Researcher: The target is a cytosine-specific DNA methyltransferase, or possibly one domain of it: MKILNLFAGIGGNRLLWDNVLPGVKVTAVEFDPEIAKAYAKRYPNDNVIVGDAWDYAAKNYLDFDFIWASPPCQTHSRLNIANNIRNDRTKRLPDFRLYELIVYLKYFCKNTFVVENVVPFYEPLINPTAKIGRHYFWSNFYISEKYFEKSTKLLKDIVISDFTDFDLSLFKNIKNKRQVIRNQVDSSLGKYILCCALDKGLF

The starting minibinder is: SDEVEEALEKLEEIRDEYFELQRQIANIAEEAGSDDPELKAIIERMKSYAKDYIRSNADALEEESDDEDLEDDFAELRRLVESN

Predicted structure:
Amino acid sequence: MKILNLFAGIGGNRLLWDNVLPGVKVTAVEFDPEIAKAYAKRYPNDNVIVGDAWDYAAKNYLDFDFIWASPPCQTHSRLNIANNIRNDRTKRLPDFRLYELIVYLKYFCKNTFVVENVVPFYEPLINPTAKIGRHYFWSNFYISEKYFEKSTKLLKDIVISDFTDFDLSLFKNIKNKRQVIRNQVDSSLGKYILCCALDKGLF
Amino acid sequence: SDEVEEALEKLEEIRDEYFELQRQIANIAEEAGSDDPELKAIIERMKSYAKDYIRSNADALEEESDDEDLEDDFAELRRLVESN
Repeated sequence: MKILNLFAGIGGNRLLWDNVLPGVKVTAVEFDPEIAKAYAKRYPNDNVIVGDAWDYAAKNYLDFDFIWASPPCQTHSRLNIANNIRNDRTKRLPDFRLYELIVYLKYFCKNTFVVENVVPFYEPLINPTAKIGRHYFWSNFYISEKYFEKSTKLLKDIVISDFTDFDLSLFKNIKNKRQVIRNQVDSSLGKYILCCALDKGLF
Repeated sequence: SDEVEEALEKLEEIRDEYFELQRQIANIAEEAGSDDPELKAIIERMKSYAKDYIRSNADALEEESDDEDLEDDFAELRRLVESN
């Protein structure tokens, strides 16, 4: 089974995938070369591509059995120019490229996909499949919020250890480490979503 | 005035980014051969957000501007957004 991990970051979502699919082939796409180096150190058997995740997905989406995409929510702060000149009246503008990706995968991906994003400040343009914690998920497969809540009671010990398995402080060329760590999907949630994509029960 | 002009140029860039994104999403529907009314609704919601954002910021910038030379630029920005 081949999985595409787009906008991979340091791969919090990926940590427990081998528990679900022993010998899974993962291709990770990350734009920042220094973050990609950290990902590659954390997952030495994954195929790590430094590049534009949008471009890679458009050319390669048919080659994968499951696609996970975690696009950034970066454009909010670039819209504060009027605030710097005027009263604090400018509003954040949503980065709607998230929805382009969702629409693209919905109509062209023949296999399973999930798009993940932190819960935004605005009403989403596409109703998410699920909201779990601070994350929205858009997928072409069922995700039960209630079933995950039951699962997390069983997985609390594993979730607590996620951020102790990999020391990002050793990567001196990553400028935004705190944000990179904070953006991660917890490993138990990454495992659960993969189980849902494979139509499996509780782990 | 230079600050107002720079902010107006940024708004024009944001307008162009949203027009291009709307066009890209519409092209996905054409390539898929889809007449899905849900997709059309998504595009219309995007247009509504962009119109409200650009209109609100253009109004705020114009209220702060003493530069009558920018009136045509603000009018054109609003016209393009409304006709989208």

Modeller: All structures here are computed rather than measured, so every effect on binding is a prediction.

Researcher: What does Ile25Thr do in the binder's first helix?

Modeller: It ranks worse than the starting design, which remains the parent. Ile25 lies against the target's Glu100, whereas threonine meets Val103 instead. A smaller, more polar side chain probably fills this space less well.

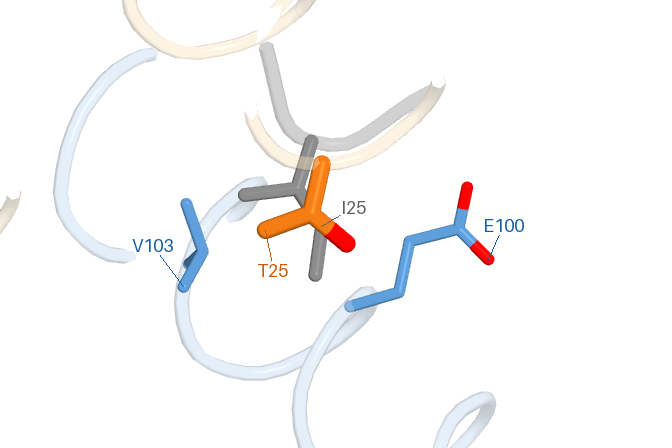
Ile25Thr beside the target's Glu100 and Val103, with the old side chain gray, the new one orange and target residues blue. The close-ups each come from a single predicted structure, whose polar contacts are dashed; the description keeps to bonds found in a majority of the models.

Researcher: And Leu21Phe+Ile28Gln in the first helix, with Glu63Arg in the second?

Modeller: Predicted binding is reduced. Phe21 loses leucine's contact with the target's Arg97. Ile28 covers the target's Val103, Tyr104 and Phe108, but glutamine only grazes Glu100 and Tyr104. Arg63 also brings positive charge near the target's Arg86. Poorer hydrophobic cover and repulsion could both contribute.

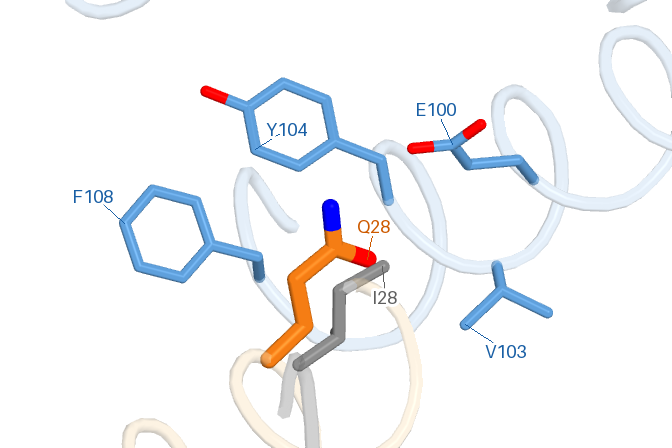
Ile28Gln with the target's Glu100, Val103, Tyr104 and Phe108.

Researcher: What about Glu17Arg alone, in the first helix?

Modeller: That scores below the parent. Glu17 has no stable contact, while arginine reaches the target's Leu79. The binder shifts, bringing its Asn57 to the target's Ile81 but separating its Tyr18 from Phe96 and its Leu21 from Arg97. The contacts alone don't explain why this trade is unfavorable.

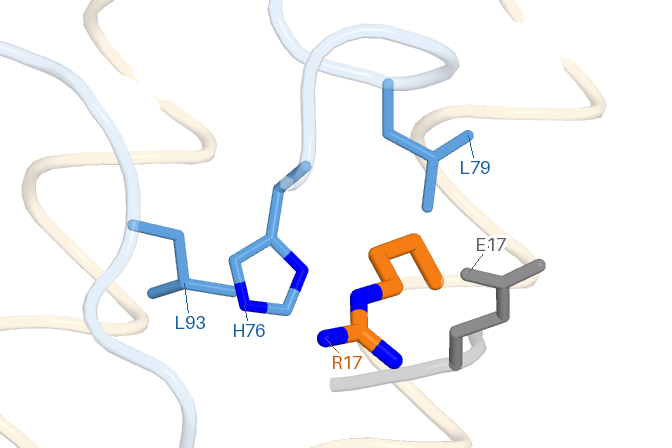
Glu17Arg near the target's His76, Leu79 and Leu93, with the old binder laid onto the new pose.

Researcher: How does Ala7Phe+Glu17Tyr+Asp36Met fare?

Modeller: It ranks far worse, with no reliable placement on the target. In the parent's first helix, Ala7 just brushes the target's Ile81 and Glu17 has no regular partner. Asp36, in the loop, hydrogen-bonds to the target's Tyr107. Methionine cannot reproduce that bond and the aromatics add bulk, but the cause is unresolved.

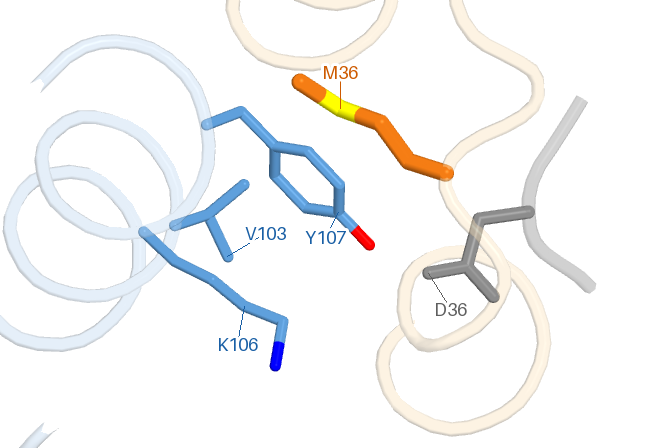
Asp36Met with the target's Val103, Lys106 and Tyr107.

Researcher: Take Ser34Tyr in the loop, with Asn57Gln+Ala60Trp in the second helix.

Modeller: The set is predicted to be deleterious. Tyr34 gives up serine's contact with the target's Tyr107, and Gln57, like asparagine, only skims the surface. Trp60 reaches the target's Ile81 and Ile85, well beyond alanine's light touch on Arg86. However, the binder moves and its Ile28 leaves the target's Phe108, so the added bulk may cost packing elsewhere.

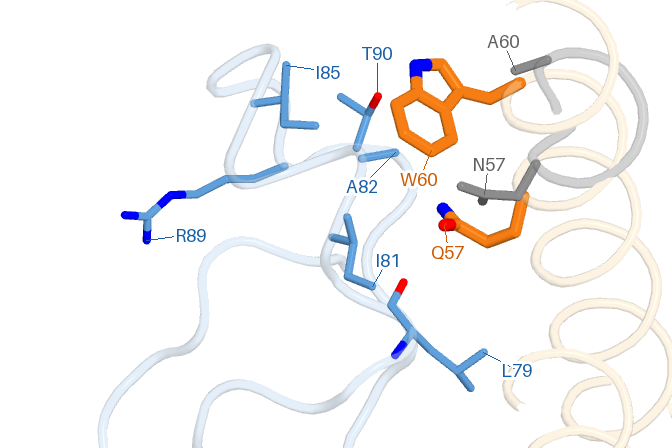
Asn57Gln and Ala60Trp near the target's Leu79, Ile81, Ala82 and Ile85.

Researcher: What happens with Arg45Trp in the second helix?

Modeller: There is a large predicted loss, and the docking becomes uncertain. Arg45 rests against the target's Leu125 and hydrogen-bonds to its backbone. A rigid indole probably cannot fit where that long, flexible side chain does.

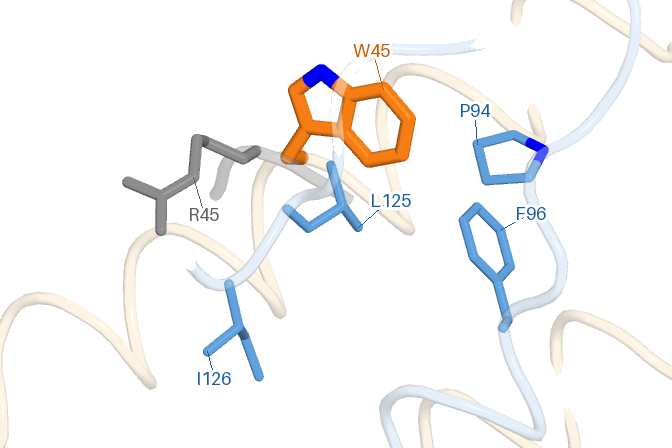
Arg45Trp with the target's Pro94, Phe96, Leu125 and Ile126.

Researcher: And Gln24Ile+Glu31Ile in the first helix, together with Asn57Gln?

Modeller: Predicted binding is improved, and this becomes the parent. Gln24 meets only the target's Glu100, while Ile24 adds Phe96 and Arg97. Glu31 meets only the target's Phe108, while Ile31 adds Val103, Tyr104 and Tyr107. Branched hydrocarbons plausibly suit these aromatic and aliphatic surfaces better than polar groups do.

The binder also shifts. Gln57 now lies on the target's Leu79 and hydrogen-bonds to the Ile81 backbone, contacts it lacks in the Trp60 variant. Credit belongs to the combination.

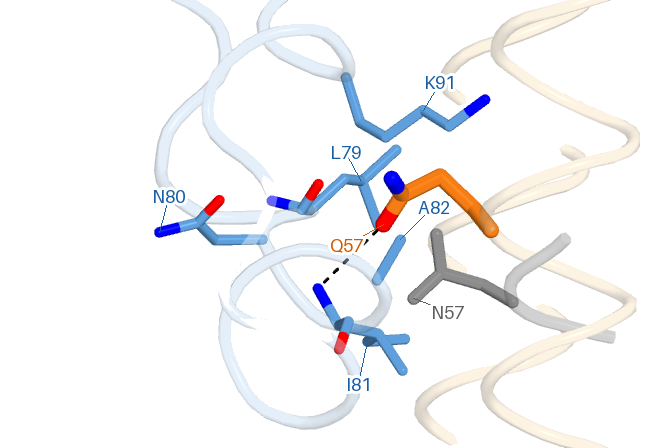
Asn57Gln near the target's Leu79, Ile81 and Ala82, with the old binder laid onto the new pose.

Researcher: On that parent, what does Asp36Leu do in the loop?

Modeller: It is predicted to be neutral and is not kept. Asp36 now forms a salt bridge with the target's Lys106 as well as its hydrogen bond to Tyr107. Leucine replaces these with packing against Tyr107, while the binder's Arg45 recovers its bond to the target's Leu125 backbone. The exchanges may cancel, and aspartate appears dispensable.

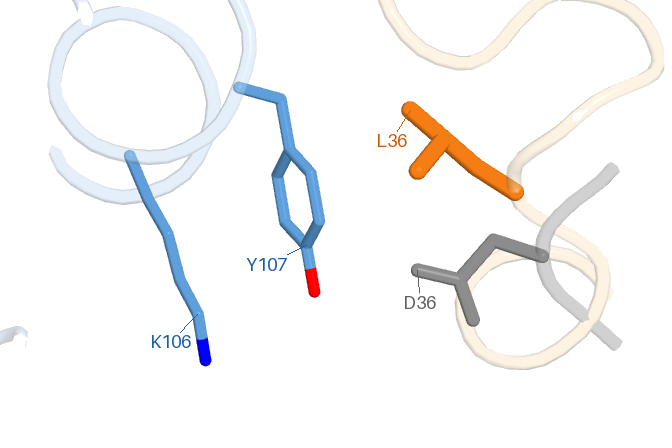
Asp36Leu with the target's Lys106 and Tyr107.

Researcher: What about Asn27Lys in the first helix and Ala60Gly+Glu63Ser in the second?

Modeller: This step scores below the parent. Lys27 turns a hydrogen bond with the target's Glu100 into a salt bridge. But Gly60 loses alanine's fit against the target's Ile81 and Ala82, and Ser63 drops the salt bridge with Arg86. Glycine also tends to destabilize helices, so the costs may outweigh the new charge pair.

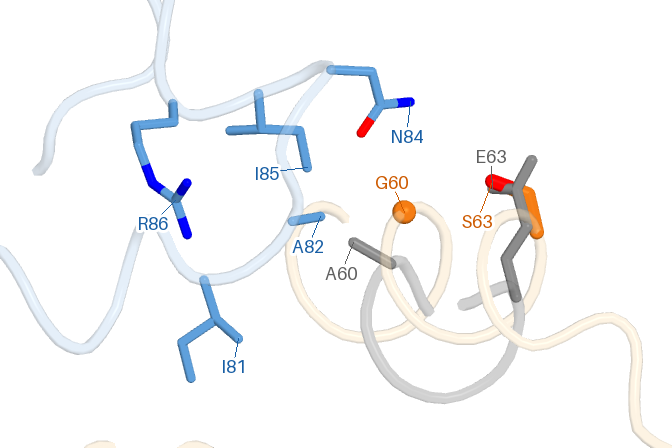
Ala60Gly and Glu63Ser near the target's Ile81, Ala82 and Arg86.

Researcher: How about Leu21Asn+Ile31Leu+Gln57Ala, spread over both helices?

Modeller: It ranks worse. Asn21 keeps the target's Phe96 but loses Leu93. Leu31 retains Val103 and Phe108 yet misses the target's Tyr104 and Tyr107, suggesting that shape matters as well as hydrophobicity. Ala57 is too short for the target's Leu79 and cannot make the side-chain bond to Ile81. Any of these could contribute.

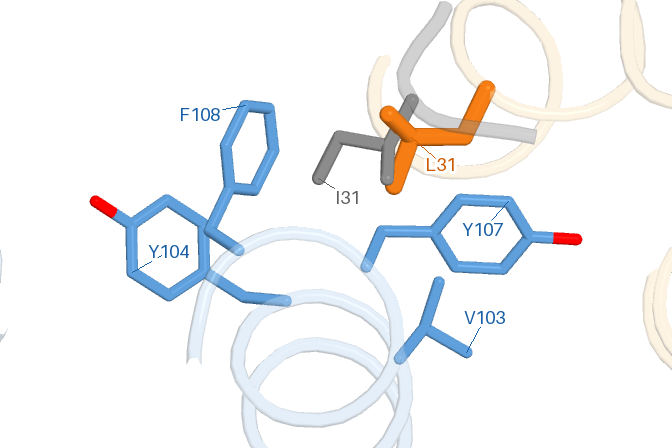
Ile31Leu with the target's Val103, Tyr104, Tyr107 and Phe108.

Researcher: And Tyr49Gln in the second helix?

Modeller: That gives a predicted gain and is carried forward as the parent. Tyr49 sits on the target's Pro94, whereas glutamine only brushes Leu93, Pro94, Phe96 and Leu125. The binder also loses the contact from Ala50 to the target's Phe96 and the salt bridge from Glu63 to Arg86. The contacts don't account for the gain, though a slimmer, flexible side chain may let the helix settle more easily.

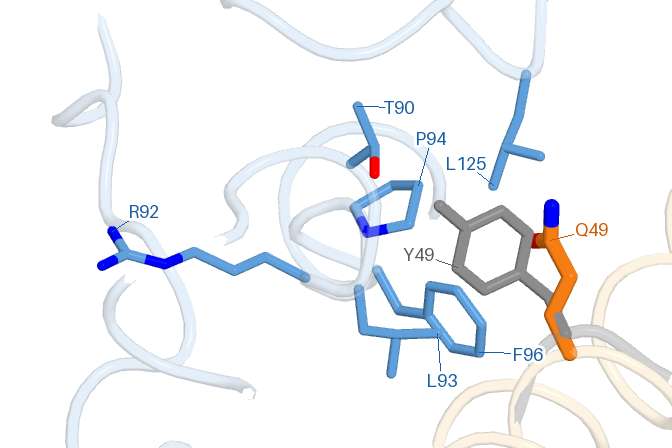
Tyr49Gln near the target's Leu93, Pro94, Phe96 and Leu125.

Researcher: What follows from Ile28Asn+Ile31Phe in the first helix, with Tyr53Leu in the second?

Modeller: It scores far below the parent, without a dependable binding pose. The parent's Ile28 covers the target's Glu100 and Val103, Ile31 fits the patch around Tyr107, and Tyr53 spans Leu79 and Leu93. Making one polar, one larger and one smaller plausibly spoils the fit, though their effects cannot be separated.

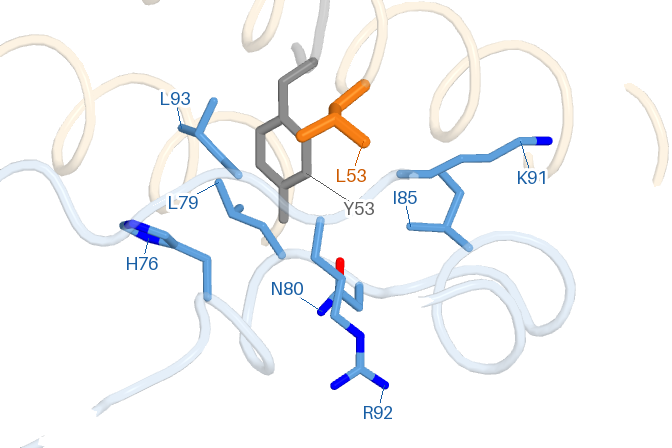
Tyr53Leu near the target's Leu79 and Leu93, with the variant laid onto the parent's pose.

Researcher: Consider Ile24Tyr+Gln49Tyr+Ala60Phe, across both helices.

Modeller: Predicted binding is sharply reduced. Tyr24 meets the same target residues as isoleucine: Phe96, Arg97 and Glu100. Tyr49 packs against the target's Pro94 and Leu125 and bonds to the Arg92 backbone, while Phe60 moves from Ala82 to Ile85 and Thr90. The binder's Arg23 and Asp36 lose their salt bridges. Crowding is possible, and tyrosine at 49 already ranks below glutamine, but the contacts hardly explain so large a drop.

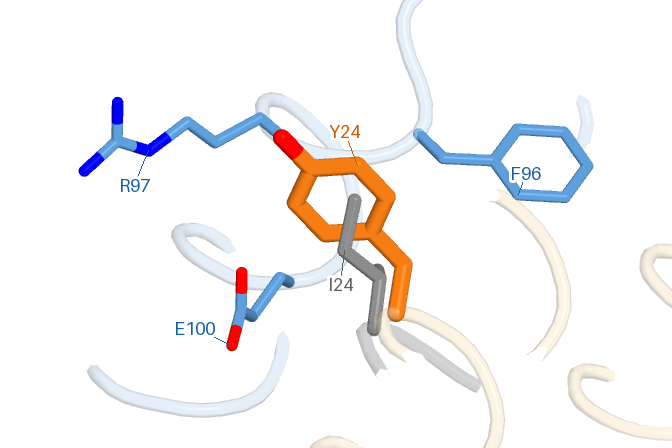
Ile24Tyr with the target's Phe96, Arg97 and Glu100.

Researcher: And Ile42His+Met46Ile+Gln49Val, all along the second helix?

Modeller: They rank far worse. His42 keeps the target's Ile126 but trades packing on Leu125 for a bond to its backbone. Ile46 meets the target's Phe96 and Leu125 just as methionine does, and Val49 sits more firmly than glutamine on Pro94 and Phe96. These modest changes leave the drop unexplained. Polar histidine may suit the greasy surface poorly, or beta-branched residues may strain the helix.

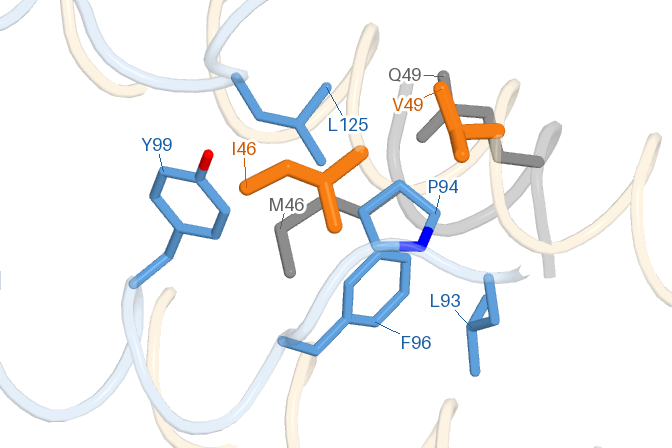
Met46Ile and Gln49Val near the target's Pro94, Phe96 and Leu125.

Researcher: What about Met46Glu+Tyr53Thr+Glu64Phe in the same helix?

Modeller: The predicted loss is large, and no trustworthy complex emerges. Glu46 would put a charge where methionine covers the target's Phe96 and Leu125, and Thr53 is probably too short to span Leu79 and Leu93. These seem likelier causes than replacing Glu64, which scarcely reaches the target's Ile81.

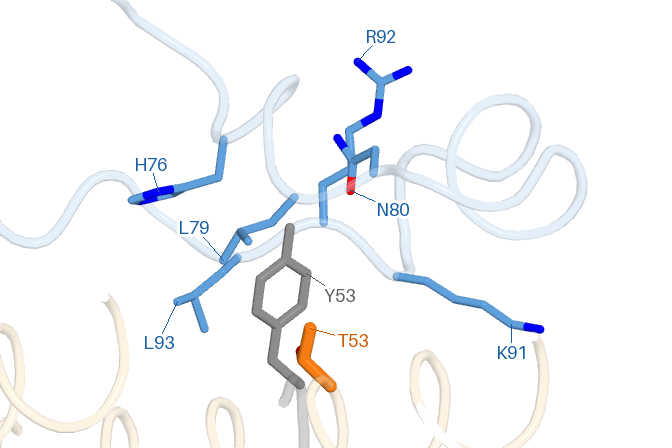
Tyr53Thr near the target's Leu79 and Leu93, with the variant laid onto the parent's pose.

Researcher: How does Ile24Gln+Ile28Arg in the first helix do with Gln57Met in the second?

Modeller: It is predicted to be strongly deleterious, with the binder's position left uncertain. Polar side chains replace the isoleucines covering the target's Phe96 and Val103, and methionine cannot donate glutamine's hydrogen bond to the Ile81 backbone. Any attraction between Arg28 and the target's Glu100 appears insufficient to compensate.

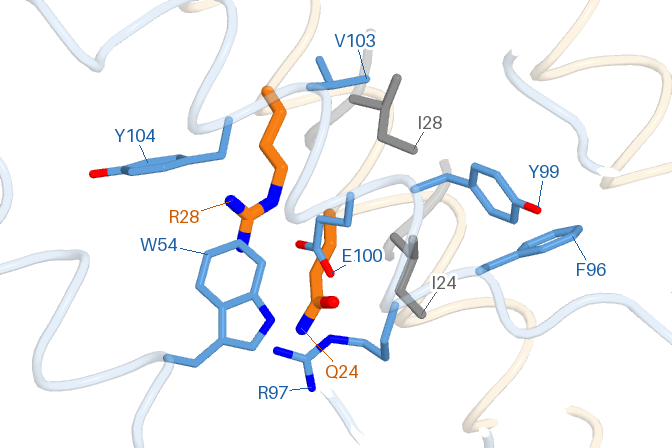
Ile24Gln and Ile28Arg near the target's Phe96, Glu100 and Val103, with the variant laid onto the parent's pose.

Researcher: Which design is best overall?

Modeller: The one carrying Gln24Ile+Glu31Ile+Tyr49Gln+Asn57Gln. It ranks far better than the start and has a confidently predicted interface. Its sequence is: SDEVEEALEKLEEIRDEYFELQRIIANIAEIAGSDDPELKAIIERMKSQAKDYIRSQADALEEESDDEDLEDDFAELRRLVESN

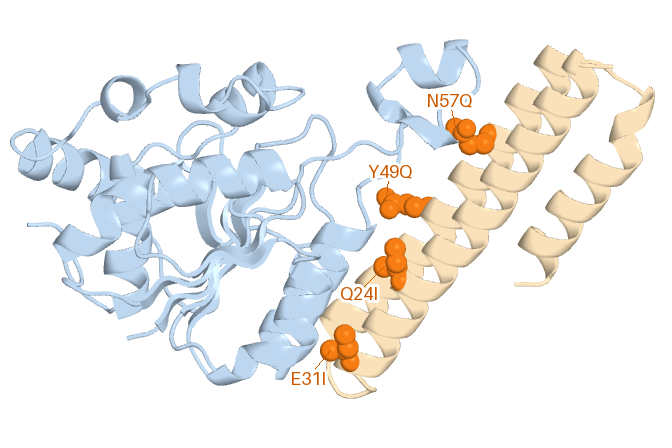
The final complex, with the target pale blue, the binder pale orange and side chains that differ from the start as orange spheres.

Researcher: So what does this target want from a binder?

Modeller: The predictions favor a closely fitted hydrophobic face. On the binder's first helix, that means Leu21 and isoleucines at 24, 25, 28 and 31, covering the target from Leu93 and Phe96 to Val103, Tyr104, Tyr107 and Phe108. On the second, Ile42 and Met46 cover the target's Leu125 region, and Tyr53 spans Leu79 and Leu93.

Around that face, they favor a binder with Arg45 beside the target's Leu125, Gln57 bonding to the Ile81 backbone, and Glu17 near Arg78. Binder position 49 prefers glutamine to tyrosine, 60 does well with a small alanine, and 36 accepts aspartate or leucine.

They disfavor tryptophan at binder position 45, arginine at 17 and threonine at 25. Polar replacements in the hydrophobic face and added aromatic bulk also look unfavorable, although that evidence comes mostly from combined mutations. Extra contacts alone do not ensure better predicted binding.